# Designing an antibody Fv against CutA

A tryptophan, set on a strand next to an asparagine-bearing loop, is the most distinctive residue of this site on CutA, the periplasmic divalent cation tolerance protein of Granulibacter bethesdensis. The site also takes in a loop rich in polar side chains and helical surface with both charged and nonpolar residues. Nothing here has been tested at the bench: all structures and effects on binding are computed.

Target sequence: MTEEKPVVVYATCADEEEARRIGRALIEACLAACVNMRPHTAIYRWNGQIEEGAEFGLLIKTTASQQEAAMALIRQMHSYELPGILCLHVAGGDPAYLQWICDNAGGQR

Starting Fv: VH: QVQLQESGPGLVKPSQTLSLTCTVSAYSITSRWGWNWIRQHPGKGLEWIGYIKYDGSANYNPSLKSRVTISRDTSKNQFSLKLSSVTAADTAVYYCARGGKGRRFASWGQGTTLTVSS VL: DIQMTQSPSSLSASVGDRVTITCRASQNIYDIVAWYQQKPGKVPKPLIYSASSLESGVPSRFSGSGSGTDFTLTISSLQPEDVATYFCHQGFGNTRTFGAGTKLELK

Predicted starting complex, target first:
Amino acid sequence: MTEEKPVVVYATCADEEEARRIGRALIEACLAACVNMRPHTAIYRWNGQIEEGAEFGLLIKTTASQQEAAMALIRQMHSYELPGILCLHVAGGDPAYLQWICDNAGGQR
Amino acid sequence: QVQLQESGPGLVKPSQTLSLTCTVSAYSITSRWGWNWIRQHPGKGLEWIGYIKYDGSANYNPSLKSRVTISRDTSKNQFSLKLSSVTAADTAVYYCARGGKGRRFASWGQGTTLTVSS
Amino acid sequence: DIQMTQSPSSLSASVGDRVTITCRASQNIYDIVAWYQQKPGKVPKPLIYSASSLESGVPSRFSGSGSGTDFTLTISSLQPEDVATYFCHQGFGNTRTFGAGTKLELK
């Protein structure tokens, strides 16, 4: 019995089309239980300049055992050569929802 | 609006190193896109050579990796191809190209013919 | 590394015909496929990216489909200006691979 721990992988995408493609691929590969998509504006420094742009965020609900494979797939599909990809610990949550994430991320179901 | 222009010697002798430069205008080569070299042999298809990234690191076609180096000069907004130990088989039109969404080659230079001959 | 097997290598068709060109990847590349048109004496021109997304300015008679390993470029009604060589291209991971190309001619 594997002790699965839920995690959230956060990724930023150039636009909605890319976010949808990557999100669908993660679900189809059984590397995530759920992917939430949302628009946002990014403000950041690049080459000494402050830049601002519209992007799309992905909140990817998965498990500790799947997180490296999920991040690898994002890197392999992402249009940018430096995509924003973070792994976030889940400090707690609704027990049924946490169990649902663990039941639905990983392997063929 | 991004424009790419290849430049190089046109003719190189066997066993020498081929050196080409791509000059990029209206867009920075330190952006988060990949910067590619592609070639096309006479009457044949397209062959990807490699690309260089924002941080100066590169990825190469495994079949050419032992002979190829891609580098950049960010002050001139240029990236360059060196291919060592050339033979007649390296005669081709060489293109530079910017990667884009979906990882396609979104913008292409006009190409430059490079002939390897004694 | 990832191979792209493109077929046919050449074909002849009449104006108005439906034309289909296929590519098969040696492994799952999801939808990371692009198609290019190269007219005689010209540089390759992007037509389609992400398997089915049409580039701006490309006529609607061009379409792409597929995912995973099998991909298709379709010209619904061939026009004289479509005489060209067509290439598929995969961009999954750290490598890029072109298919061998399909030379399309008028009958």

Binder residues carry the prefix HC (heavy chain) or LC (light chain), and unprefixed residues belong to the target. Numbering is sequential along each chain, not by an antibody scheme. Each trial is compared with the baseline, the best design so far.

## Trial 1: LC S50I

LC S50I, in CDR-L2, leaves predicted affinity about the same. Serine and isoleucine both lie against R21 on a target helix, so the larger side chain finds no new partner. Elsewhere, HC T30 gains a backbone hydrogen bond to N47 and HC K101 a salt bridge with E17, without evident net benefit. Serine stays.

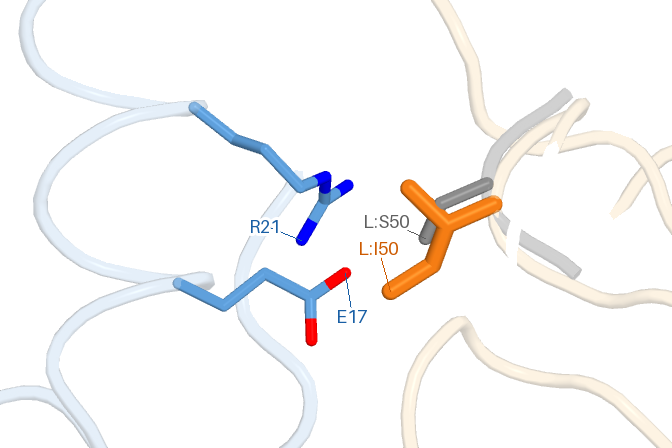
LC S50I beside target E17 and R21, with the old side chain in gray, the new one in orange and target residues in blue. In every panel, a dashed line is a polar contact in that particular model; the description keeps to bonds found in a majority of the models.

## Trial 2: LC Y30T

LC Y30T, in CDR-L1, is predicted to weaken binding greatly. The tyrosine covers A25, L73 and M77, a nonpolar helical patch. The threonine variant cannot be placed reliably on the target, so its contacts are unknown, but a short side chain probably cannot span that patch. The substitution is dropped.

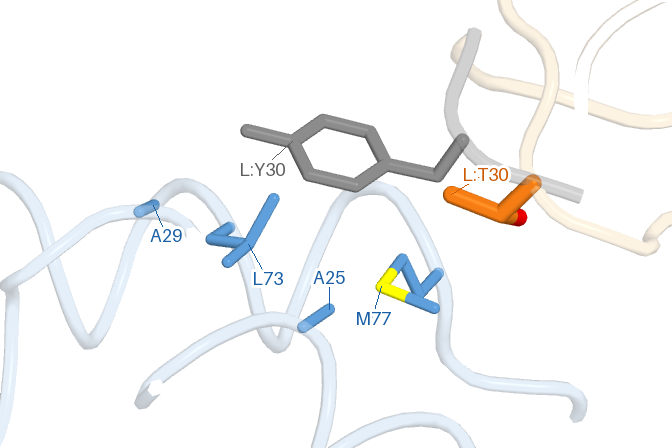
LC Y30T with target A25, A29, L73 and M77.

## Trial 3: HC T30Y

With HC T30Y, in CDR-H1, predicted affinity is higher. Threonine makes a backbone hydrogen bond to W46, the strand tryptophan, and a hydrogen bond to N47. Tyrosine keeps the first and trades the second for packing against both residues. A broad ring plausibly suits the flat tryptophan better than a small polar group does. This design becomes the baseline.

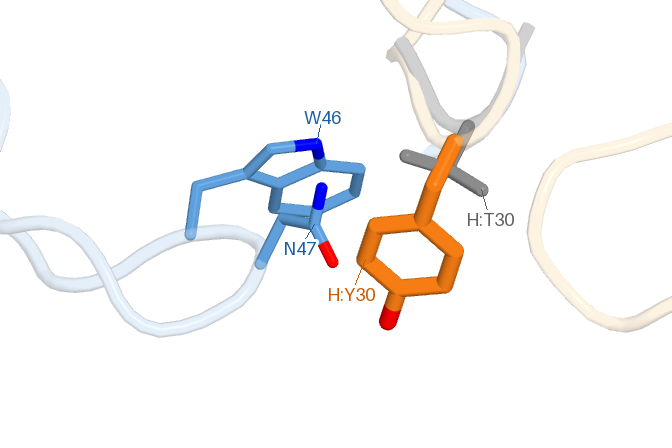
HC T30Y next to target W46 and N47.

## Trial 4: LC Y30E

The calculation disfavors LC Y30E. Glutamate still touches L73 and M77 but no longer reaches A25, and it brings a charge to a nonpolar surface. HC R103 also loses its hydrogen bond to the Q76 backbone, and LC F92 its contact with L73, suggesting that the tyrosine helps seat neighboring loops. The baseline stands.

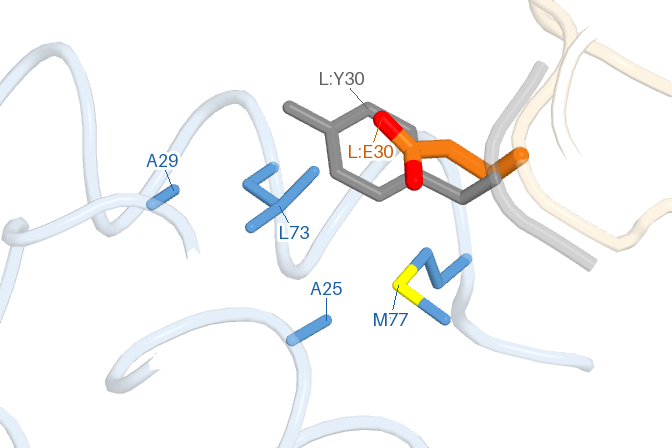
LC Y30E and target A25, A29, L73 and M77.

## Trial 5: HC Y30S and HC G34K

Together, HC Y30S and HC G34K are expected to reduce affinity sharply. The model gives no dependable arrangement of the complex. Serine removes the ring that rests on W46 and N47, while lysine adds bulk in CDR-H1 where glycine only grazes E81. Either could be responsible, and neither is kept.

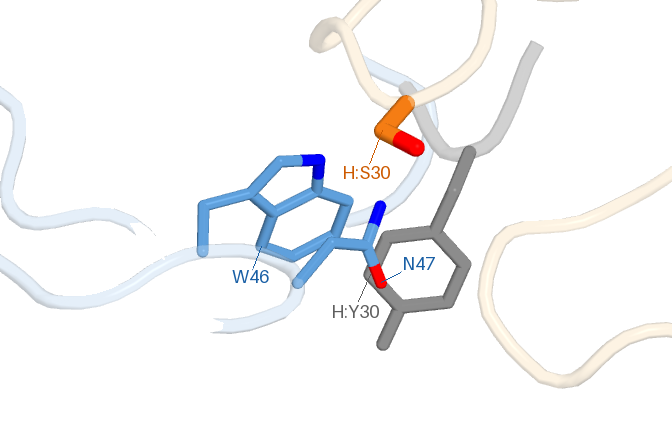
HC Y30S near target W46 and N47.

## Trial 6: HC W33Y and HC Y54V

The design with HC W33Y and HC Y54V is predicted to bind more tightly. In CDR-H1, tyrosine packs against the loop residues S79 and Y80 just as tryptophan does. In CDR-H2, valine retains contact with W46 and L82 but gives up E81, and HC R32 newly rests against Y44. Smaller side chains may let the loops settle more snugly, though the credit cannot be divided. Both enter the baseline.

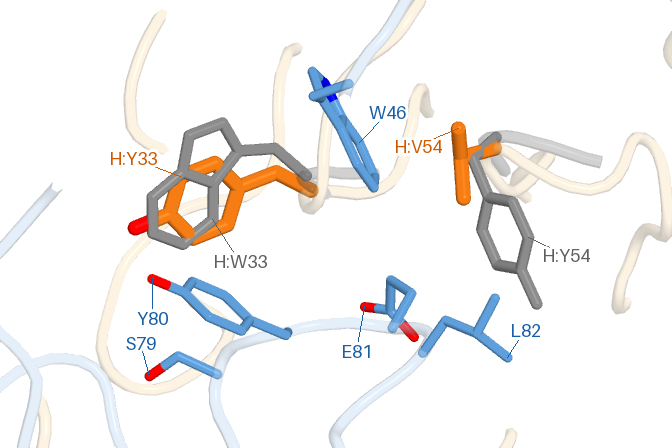
HC W33Y and HC Y54V with target W46, S79, Y80, E81 and L82.

## Trial 7: HC R103D and LC I32D

Predicted affinity is far lower with HC R103D and LC I32D. No trustworthy model of the complex emerges. In the baseline, HC R103 of CDR-H3 hydrogen-bonds to the backbone of R75, Q76 and H78, where a helix ends, and LC I32 of CDR-L1 lies against M77. Aspartate can neither donate hydrogen bonds to backbone carbonyls nor offer much nonpolar surface, so both changes are suspect. Both are discarded.

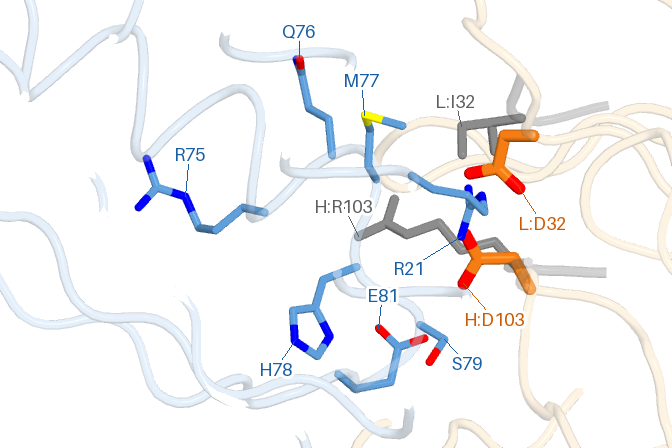
HC R103D and LC I32D among target R21, R75, Q76, M77, H78, S79 and E81.

## Trial 8: HC Y30T

HC Y30T, a return to the starting residue, is predicted to weaken binding. Threonine hydrogen-bonds to N47, but the packing on W46 and N47 disappears, along with the backbone bond to W46. This mirrors trial 3 and supports the value of the ring. Tyrosine remains.

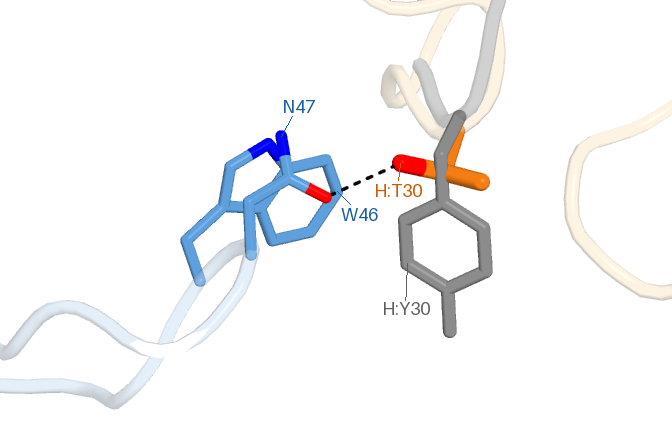
HC Y30T beside target W46 and N47.

## Trial 9: LC I32R

LC I32R is expected to enhance affinity. Isoleucine only packs against M77; arginine preserves that contact, hydrogen-bonds to the M77 backbone and forms a salt bridge with E18. These gains apparently outweigh the nearby positive charge of R21. In addition, HC R103 now touches M77, and LC S50 and LC S52 hydrogen-bond to R21. The arginine is carried forward.

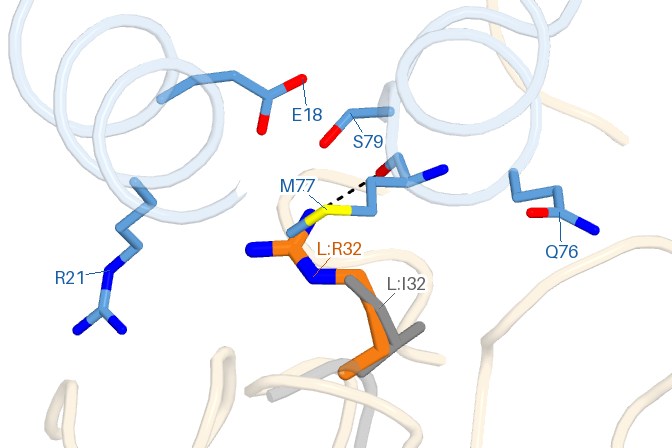
LC I32R with target E18, R21, Q76, M77 and S79.

## Trial 10: HC Y33N and LC F92L

Combining HC Y33N with LC F92L is strongly disfavored by the calculation. Asparagine leaves S79 and Y80 and merely brushes E81. In CDR-L3, leucine holds only Q76, whereas phenylalanine also covers L73 and M77. HC R103 gains a salt bridge with E81 but stops packing against Q76 and M77. Lost aromatic coverage is the likely cost, though the two sites cannot be separated. The baseline is unchanged.

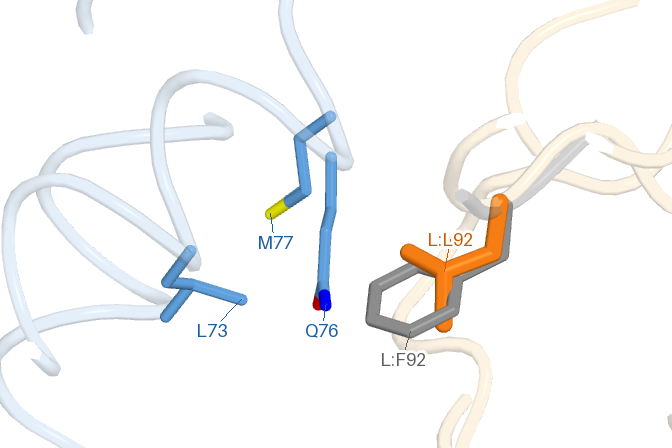
LC F92L facing target L73, Q76 and M77.

## Trial 11: LC Y30K

LC Y30K lowers predicted affinity. Like glutamate, lysine contacts L73 and M77 but misses A25. Since both charges fall short and threonine fares worse still, the patch seems to call for a large, uncharged side chain. Tyrosine is retained.

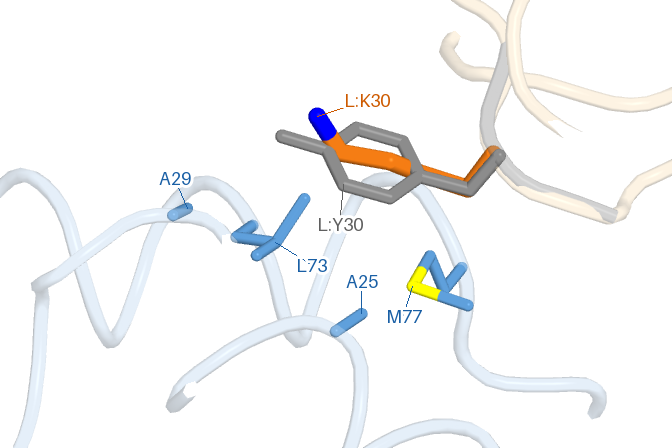
LC Y30K against target A25, A29, L73 and M77.

## Trial 12: HC R103Q and LC G91A

The variant with HC R103Q and LC G91A is predicted to bind more weakly. Glutamine keeps only the H78 backbone bond, losing those to R75 and Q76, and its packing shifts from Q76 and M77 to H78 and S79. In CDR-L3, alanine skims Q76 as glycine does. HC K101 also loses its salt bridge with E17. The contacts point toward the missing arginine, without isolating it. Neither substitution is adopted.

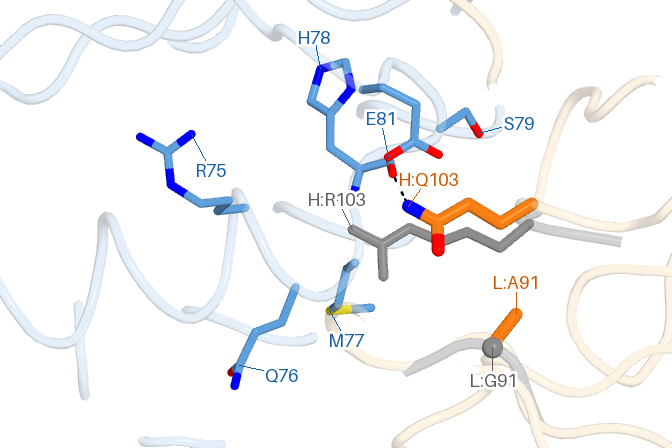
HC R103Q and LC G91A with target R75, Q76, M77, H78, S79 and E81.

## Trial 13: LC R32Q and LC Y49K

LC R32Q with the framework substitution LC Y49K is expected to reduce affinity greatly. Glutamine still lies against M77 but loses the bond to its backbone and the E18 salt bridge. LC position 49 hardly meets E17 with either side chain. HC R103 picks up H78 packing, but three links vanish: HC K101 to E17, HC G102 to S79, and LC S50 to R21. Losing the arginine plausibly matters, although the framework change could also disturb the loops. Both are set aside.

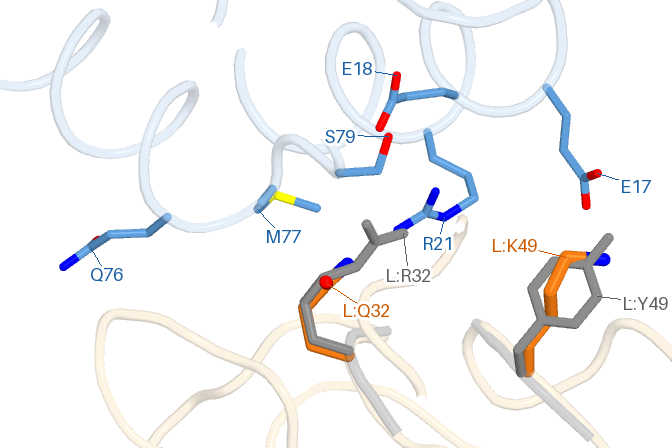
LC R32Q and LC Y49K with target E17, E18, R21, Q76, M77 and S79.

## Trial 14: HC Y30T and HC G102S

Predicted affinity is lower with HC Y30T and HC G102S. Threonine hydrogen-bonds to both W46 and N47 this time, yet again lacks the ring's packing. In CDR-H3, serine preserves glycine's backbone bond to S79, while HC R103 loses contact with M77. HC Y30T is disfavored alone in trial 8, so the serine's own effect is unclear. The baseline holds.

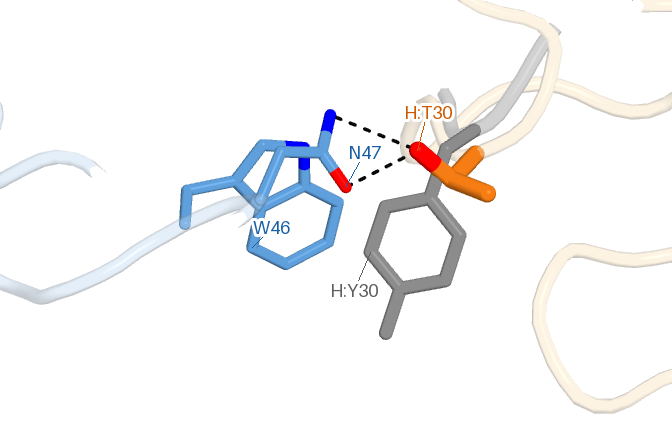
HC Y30T alongside target W46 and N47.

## Trial 15: LC D31S and LC S53K

The pair LC D31S and LC S53K is predicted to weaken binding. In CDR-L1, a salt bridge with R21 becomes simple packing. In CDR-L2, lysine gives up serine's hydrogen bonds to E17 and R21, and rests on E17 without forming a salt bridge. HC K101 loses its own bridge to E17, and HC R103 its packing on Q76 and M77. Either substitution could disrupt this polar network, and neither is kept.

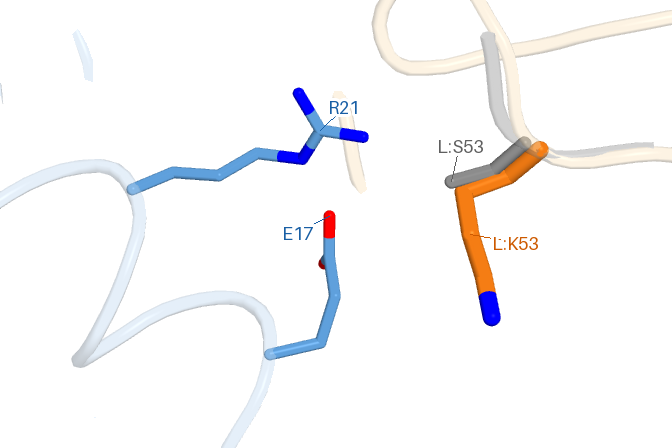
LC S53K near target E17 and R21.

## The resulting design

The best design is the one from trial 9, carrying HC T30Y, HC W33Y, HC Y54V and LC I32R. Its predicted affinity is far higher than that of the starting Fv, and its interface is modelled with confidence.

Final Fv: VH: QVQLQESGPGLVKPSQTLSLTCTVSAYSIYSRYGWNWIRQHPGKGLEWIGYIKVDGSANYNPSLKSRVTISRDTSKNQFSLKLSSVTAADTAVYYCARGGKGRRFASWGQGTTLTVSS VL: DIQMTQSPSSLSASVGDRVTITCRASQNIYDRVAWYQQKPGKVPKPLIYSASSLESGVPSRFSGSGSGTDFTLTISSLQPEDVATYFCHQGFGNTRTFGAGTKLELK

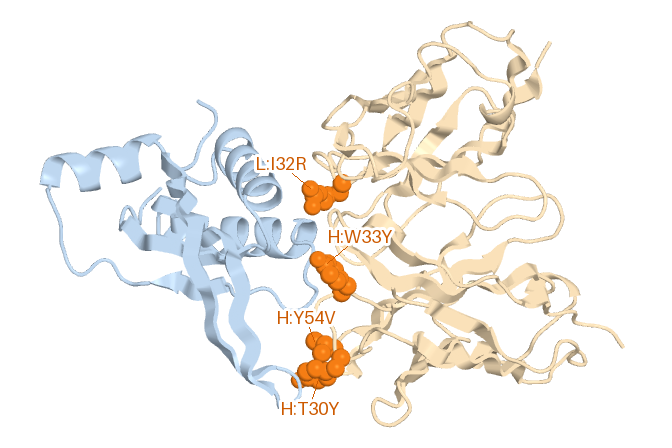
The whole final complex, with the target in pale blue, the binder in pale orange and side chains that differ from the start as orange spheres.

## What this target wants

The predictions favor aromatic cover in two places: HC Y30 on W46 and N47, and LC Y30 across A25, L73 and M77. At LC position 32 they favor arginine, which can both lie against M77 and reach E18. Single substitutions support these three preferences.

Paired substitutions suggest, less firmly, keeping rings at HC position 33 for S79 and Y80 and at LC position 92 for L73, Q76 and M77, with a compact valine at HC position 54 for W46 and L82. They also point to HC R103 for the backbone at the helix end, and to LC D31 and LC S53 for R21 and E17. HC R32, which bonds to E55, Y80 and E81, is central in the models but untested.

The calculations argue against shrinking either tyrosine at position 30, placing charge on the A25, L73 and M77 patch, or replacing HC R103 and LC R32 with shorter polar or acidic side chains.